# Fitting a minibinder to a Suillus ricin B lectin domain

The surface covered by the binder consisted mostly of β-strands, bordered by loops, a little helix and both ends of the target chain. The target was a ricin B lectin domain-containing protein from Suillus, possibly just one domain of it, and the binder was a helical 67-residue minibinder. All structures and outcomes here were predicted, with no affinity measurements behind them.

Target: MSGFCGRVTNVKYYDVPLTVDDGGDEWTGIYRWDEPTQTHLMAVKNNAAADTYLAWDDDMMAGTSDREYWWNLFTTQGKMAFRVPNKPGSTEGFYTLHMEADLSIILKYQVGDPTDAQLWTVLDE

Starting binder: QRRRTSKDVVYEMYSEPAREMVAEPSLVNKLSPGPKAQFSEVLQQAADYYGTPEQKLLLAKFRRLAQ

A model of the two together, with the target as the first chain:
Amino acid sequence: MSGFCGRVTNVKYYDVPLTVDDGGDEWTGIYRWDEPTQTHLMAVKNNAAADTYLAWDDDMMAGTSDREYWWNLFTTQGKMAFRVPNKPGSTEGFYTLHMEADLSIILKYQVGDPTDAQLWTVLDE
Amino acid sequence: QRRRTSKDVVYEMYSEPAREMVAEPSLVNKLSPGPKAQFSEVLQQAADYYGTPEQKLLLAKFRRLAQ
């Protein structure tokens, strides 16, 4: 099974691993190649809490869901971005998981390739 | 203590479905040009990174089917 189990760090702000809603900093990424849509998908489960998945809320903030949430996965040079297409089938504009300088984590609209603040690396443990 | 890098994670994300596709070649023929190029690029990166005969063979099989 493809995926990861470990901590997730932002490429630009790498001192603090990904955490959301007081959950732990260890996650399980569950990868899926979705052949009908030809997209790479990933659900990102928190290891410390039952049925807790990385997601987002109405304010475009990182959050959690009690059900699997399948991110549109972008990869480059061993790094990952977690994205929501701005409309079904879009290849241009994505709301992308983004860490700000104050270390808050938001969905930020991005046209073109993700920035370093929107790229993440994993330490699979 | 098992530890994989982010590259190991990403390269396996592409290699696993690629192994399925080369075992069932019609799946490669269904890919659009964009996904074909993306798989080919990442499998090349994986072959360079691992240097194993198995990874190089996977790349070669995928590219032949994707032509």

Each round made substitutions in the incumbent, the best design up to that point, and was compared with it.

## Helix 1 and the target's Q77–G78 loop

Round 1, K7->F/Q45->E, gave a large predicted gain and became the incumbent. The starting binder could not be placed reliably, but now F7 in helix 1 lay against the target's Q77 and G78, while E45 in helix 3 grazed Q77. Glycine leaves backbone exposed for a flat ring to cover, so F7 may have helped, though neither substitution was tested alone.

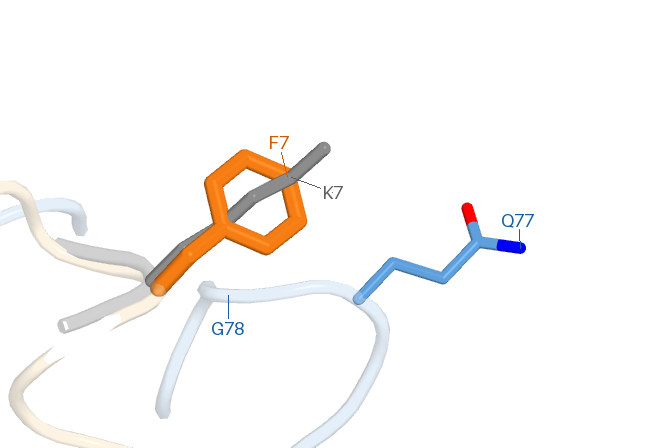
K7->F beside the target's Q77 and G78, with the old side chain gray, the new one orange and target residues blue. Each close-up shows one of several predicted models, with close polar atoms joined by dashes; the description keeps to bonds found in a majority of the models.

## Around the target's Y31, W33 and E35

M13->Y/M21->K/L31->M ranked far worse in round 2, leaving no dependable pose. In helix 1, M13 had packed against the target's Y31 and L73 and made a backbone hydrogen bond to Y31. The binder's M21 and loop residue L31 had both rested on the target's W33. A rigid tyrosine or a charged lysine could have disrupted this nonpolar packing, but the blame could not be divided.

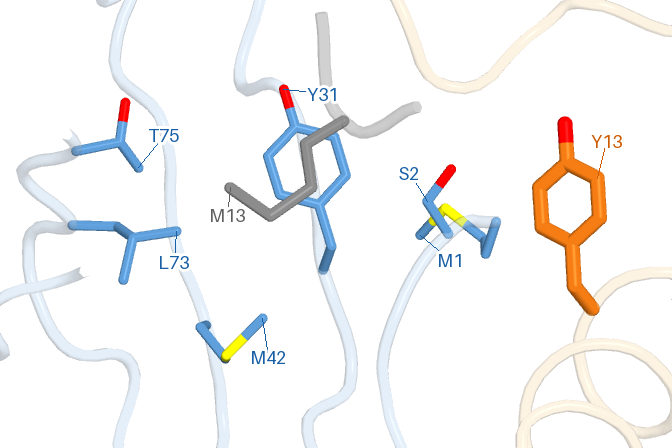
M13->Y, overlaid on the earlier pose, with the target's M1, S2, Y31, M42, L73 and T75.

Round 3 tried L27->M in helix 2, for a large predicted loss. L27 had only brushed the target's E35, which hardly explained why the model could no longer settle on a pose.

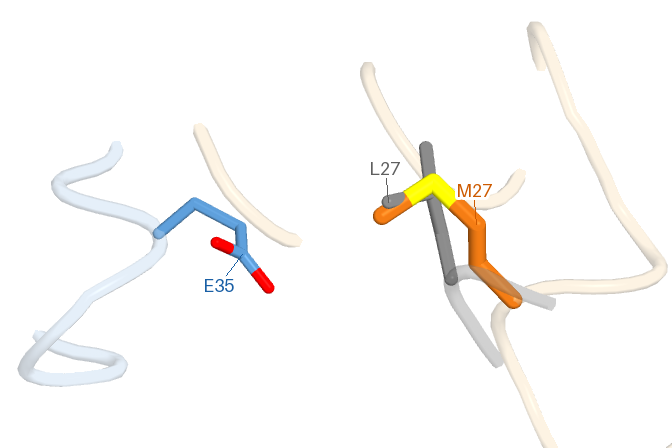
L27->M, overlaid on the earlier pose, beside the target's E35.

With P17->A in helix 1, round 4 ranked better and took over as incumbent. Proline had touched the target's Y31 and W33, whereas alanine touched only W33. The binder also gave up M13's backbone hydrogen bond to Y31 and M21's packing on W33. Since contacts were lost, the benefit may have been internal: proline lacks the amide hydrogen for helical hydrogen bonding, while alanine favors helices.

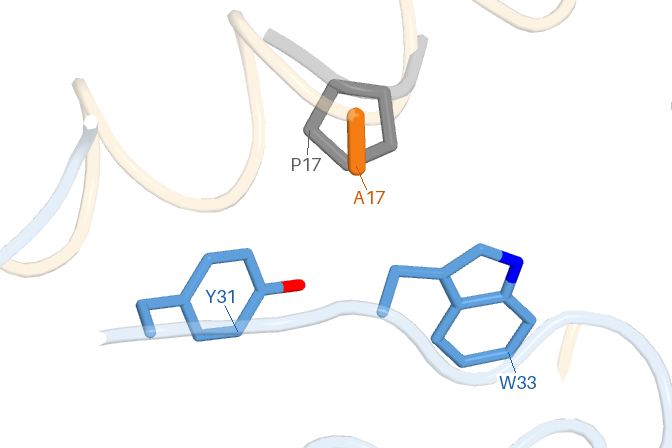
P17->A with the target's Y31 and W33.

Round 5, P35->V in helix 3, left the ranking essentially unchanged and was not kept. Proline had skimmed the target's W33 and Q38, and valine settled against W33. The binder's M21 returned to that ring as L31 left it, so the nonpolar contacts were perhaps just redistributed.

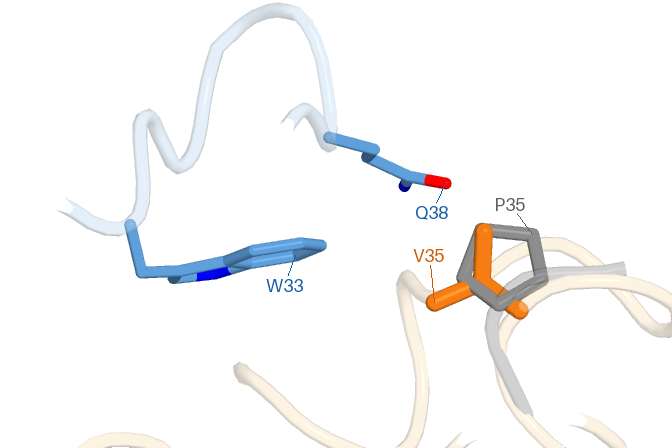
P35->V with the target's W33 and Q38.

## The target's H40 and its neighbors

A large predicted loss followed Y14->W in round 6. This helix 1 tyrosine had both packed against and hydrogen-bonded to the target's H40 and T75. Tryptophan kept the H40 packing and the T75 bond but lost the rest, and the binder's Q38 also stopped bonding to H40. New packing by the binder's V10 on M80 and M21 on W33 did not compensate. Tyrosine's hydroxyl can donate and accept hydrogen bonds, while the bulkier indole's NH only donates, which probably suited this polar pair less well.

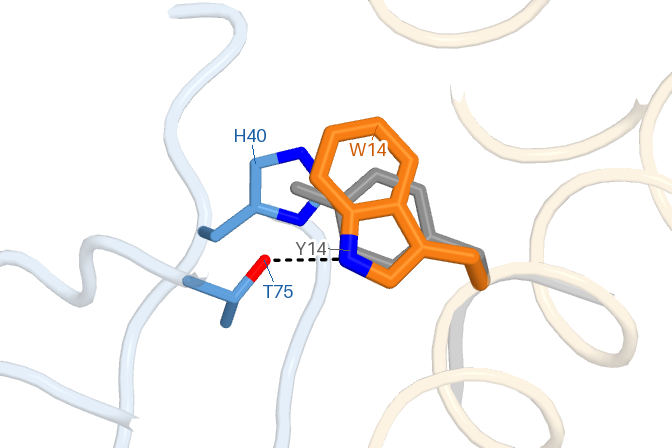
Y14->W with the target's H40 and T75.

Round 7 combined L31->Q/F39->K and ranked far worse, with no reliable placement. L31 had lain against the target's W33, and F39 in helix 3 against W33 and H40. Polar and charged replacements would be expected to cover those rings poorly, though their separate effects were unknown.

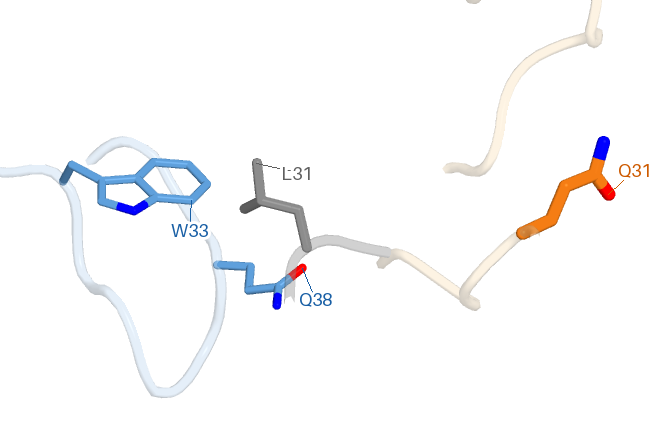
L31->Q, overlaid on the earlier pose, with the target's W33 and Q38.

Y14->W/E24->N/S32->T produced a predicted loss in round 8. W14 repeated its earlier contacts, the binder's Q38 again let go of H40, and M21 regained W33. In the binder's loops, residue 24 made no lasting target contact either way, and T32 preserved serine's backbone and side-chain hydrogen bonds to the target's Q38. The loss was smaller than with Y14->W alone, for reasons the contacts did not reveal.

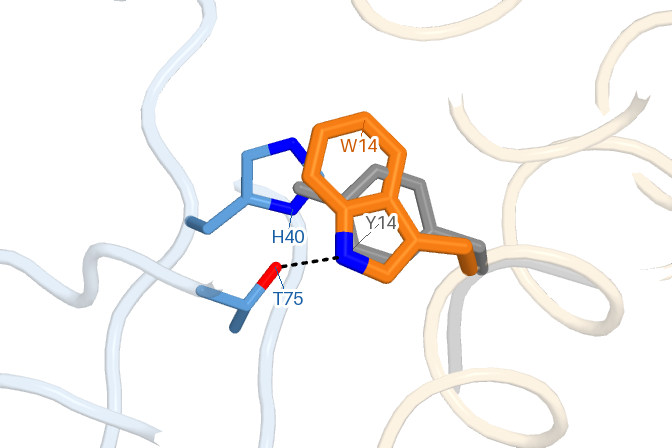
Y14->W in the combined variant, with the target's H40 and T75.

## Helix 1 and the ends of the target chain

In round 9, R4->L/Y14->D ranked far worse and yielded no trustworthy pose. R4, in the loop before helix 1, had packed and formed a salt bridge with the target's D124, and hydrogen-bonded to the backbone of G3. Leucine could make neither polar interaction, and aspartate lacked Y14's ring and reach toward H40 and T75. Either change might have been enough.

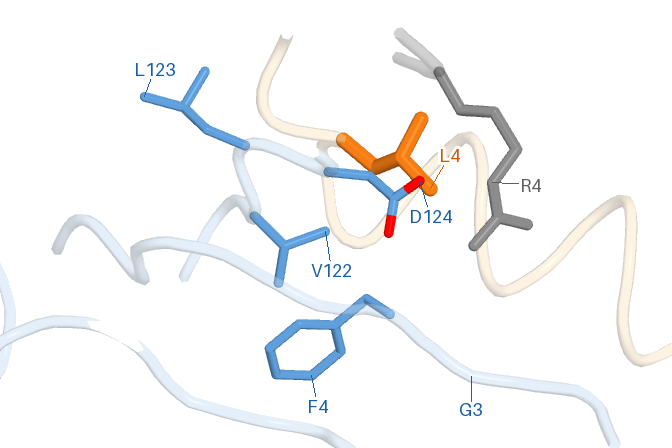
R4->L, overlaid on the earlier pose, with the target's G3, F4, V122, L123 and D124.

Round 10 brought E12->R/S32->A and a large predicted loss. E12 in helix 1 had just reached the target's S2, whereas arginine hydrogen-bonded to the G3 backbone. A32, lacking a hydroxyl, held the target's Q38 through its backbone alone. The binder's M21 and P35 gained packing on W33, but V9 left M80 and M13 left L73. A shift of helix 1 may have cost more than the new bond supplied.

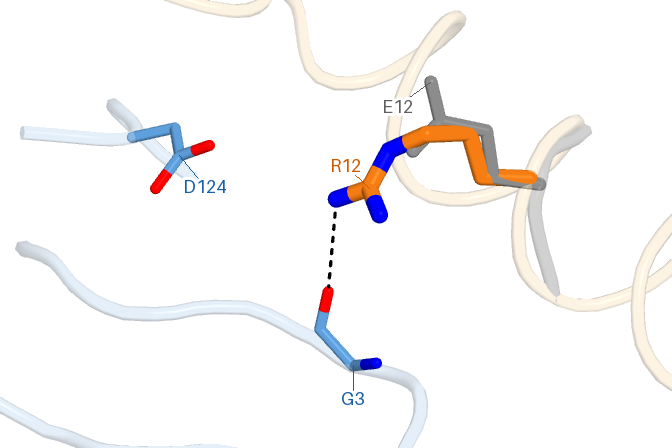
E12->R with the target's G3 and D124.

F7->Y ranked about level in round 11, so F7 stayed. Tyrosine covered the target's Q77 and G78 as before and added a hydrogen bond to the Q77 backbone. An exposed bond competes with water, which could explain why it brought no advantage.

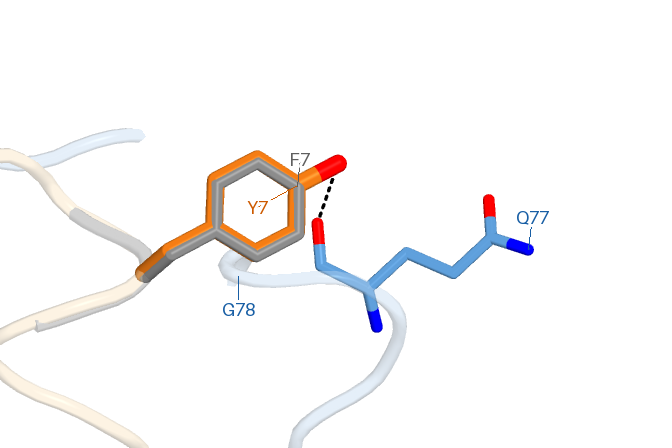
F7->Y with the target's Q77 and G78.

For E12->H, round 12 returned a predicted loss. Histidine, like glutamate, only grazed the target's S2, but the binder's E16 lost a hydrogen bond to S2, and R3 approached the target's like-charged R7. S6 gained packing on V122, while V9 and M13 again left M80 and L73. Both replacements of E12 thus suggested an indirect role in seating helix 1.

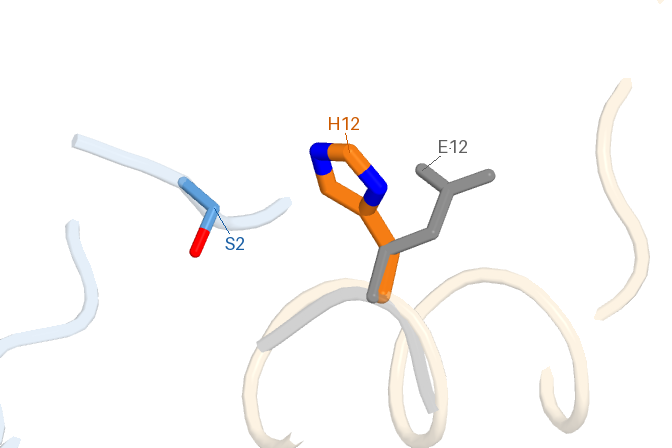
E12->H beside the target's S2.

Round 13, E16->K/F39->D, ranked far worse, and the pose became uncertain. E16 in helix 1 had packed against the target's S2 and hydrogen-bonded to its backbone and side chain. Lysine cannot accept such bonds, and aspartate would put a charge where F39 had covered W33 and H40. Both were plausible causes.

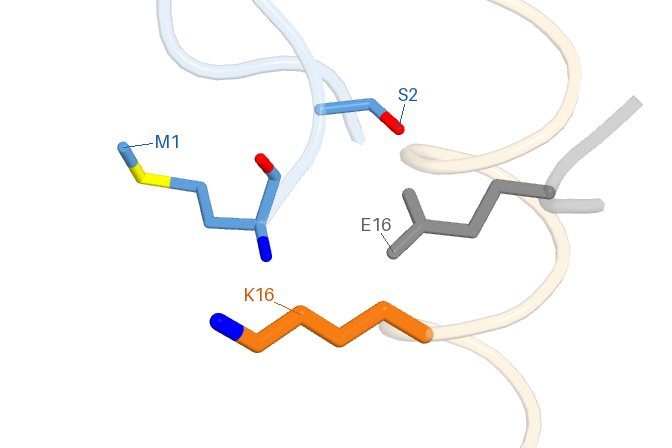
E16->K, overlaid on the earlier pose, with the target's M1 and S2.

R2->K/S6->I/M13->N gave a large predicted loss in round 14, without a credible pose. The binder's R2, in the opening loop, had scarcely met D124. S6 in helix 1, however, had sat against the target's T121 and hydrogen-bonded to the G78 and V122 backbones, while M13 had spanned S2, G3, Y31, L73 and M80. Losing the small hydroxyl side chain or the long nonpolar one seemed likelier to matter than the conservative R2->K.

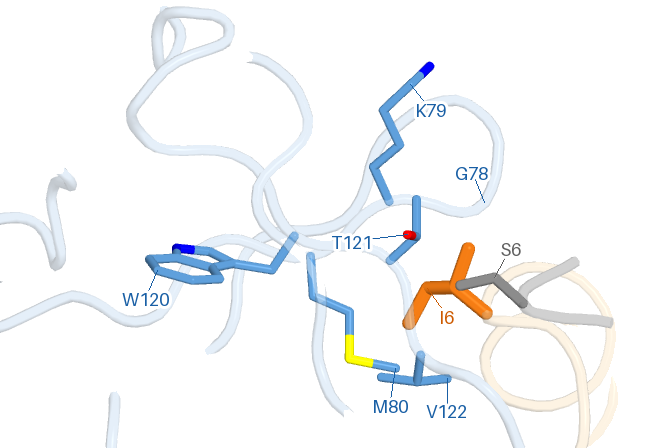
S6->I, overlaid on the earlier pose, with the target's G78, K79, M80, W120, T121 and V122.

## Helix 3 and the nearby loops

Round 15 made E24->N/P35->V/L57->E, a predicted gain that became the incumbent. V35 packed against the target's W33, while loop residue 24 and helix 4 residue 57 had no persistent target contact before or after. The binder's V10 gained M80 and M21 regained W33; L31 left W33, and S32 lost its side-chain bond to the target's Q38. Because P35->V alone had been neutral, the other substitutions probably contributed, perhaps through the binder's fold or charge.

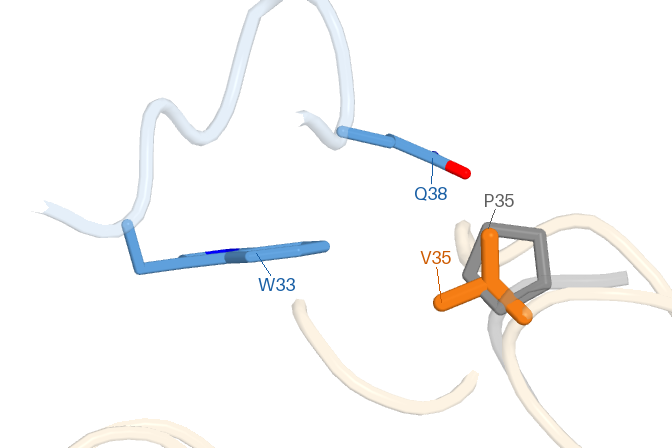
P35->V in the combined variant, with the target's W33 and Q38.

The loop substitution L31->I ranked worse in round 16. Both isomers packed against the target's Q38, and S32 even recovered its side-chain bond there. The contacts offered no explanation, although isoleucine's branching near the backbone might have strained the loop.

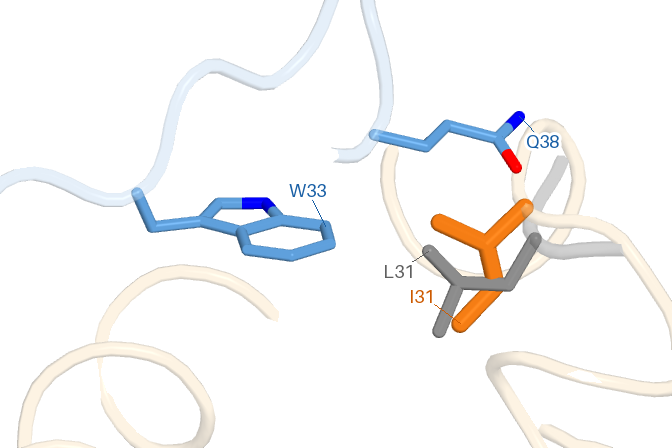
L31->I with the target's W33 and Q38.

Round 17, S6->F/F39->Y/E45->Y, was a large predicted loss with no convincing pose. Phenylalanine could not reproduce S6's hydroxyl bonds to the G78 and V122 backbones and may have been too bulky. Y39 added a hydroxyl where F39 had met W33 and H40, and Y45 replaced a residue that merely brushed Q77. None could be singled out.

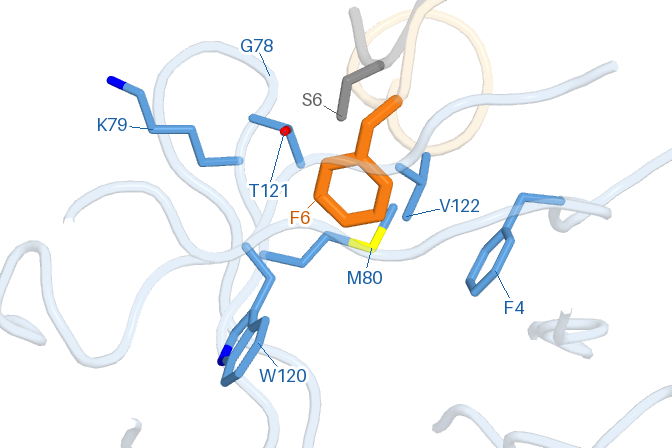
S6->F, overlaid on the earlier pose, with the target's F4, G78, K79, M80, W120, T121 and V122.

## The whole interface

The best design came from round 15 and carried K7->F/P17->A/E24->N/P35->V/Q45->E/L57->E. It ranked far better than the start and had a confidently predicted interface.

Final binder: QRRRTSFDVVYEMYSEAAREMVANPSLVNKLSPGVKAQFSEVLQEAADYYGTPEQKELLAKFRRLAQ

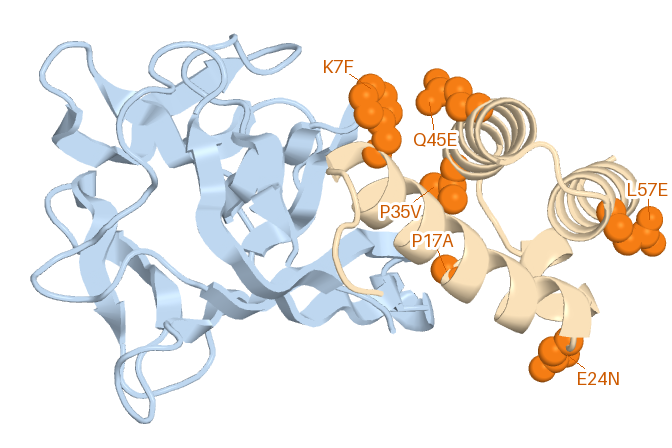
The final complex, with the target pale blue, the binder pale orange and side chains that differ from the start as orange spheres.

The predictions favored a binder whose helix 1 carried much of the interface. That meant an aromatic ring at 7, phenylalanine or tyrosine, over the target's Q77–G78 loop, nonpolar V9, V10 and M13 around the target's M80, and tyrosine at 14 for H40 and T75. Alanine was preferred to proline at 17, and glutamate to histidine at 12.

Around the target's W33, the models favored nonpolar cover from the binder's A17, M21, V35 and F39, with leucine retained at 27 and 31. Polar anchoring came from the binder's R4 to D124, S6 to the G78 and V122 backbones, and Q38 to H40, along with backbone bonds from K30 and S32 to the target's Q38.

The clearest substitutions to avoid were Y14->W and L27->M, followed by E12->H and L31->I. Bulk at 6, loss of arginine at 4, lysine at 16 and replacement of M13 or F39 also looked unfavorable, but were tested only in combinations. An added hydrogen bond alone was no assurance of better predicted binding.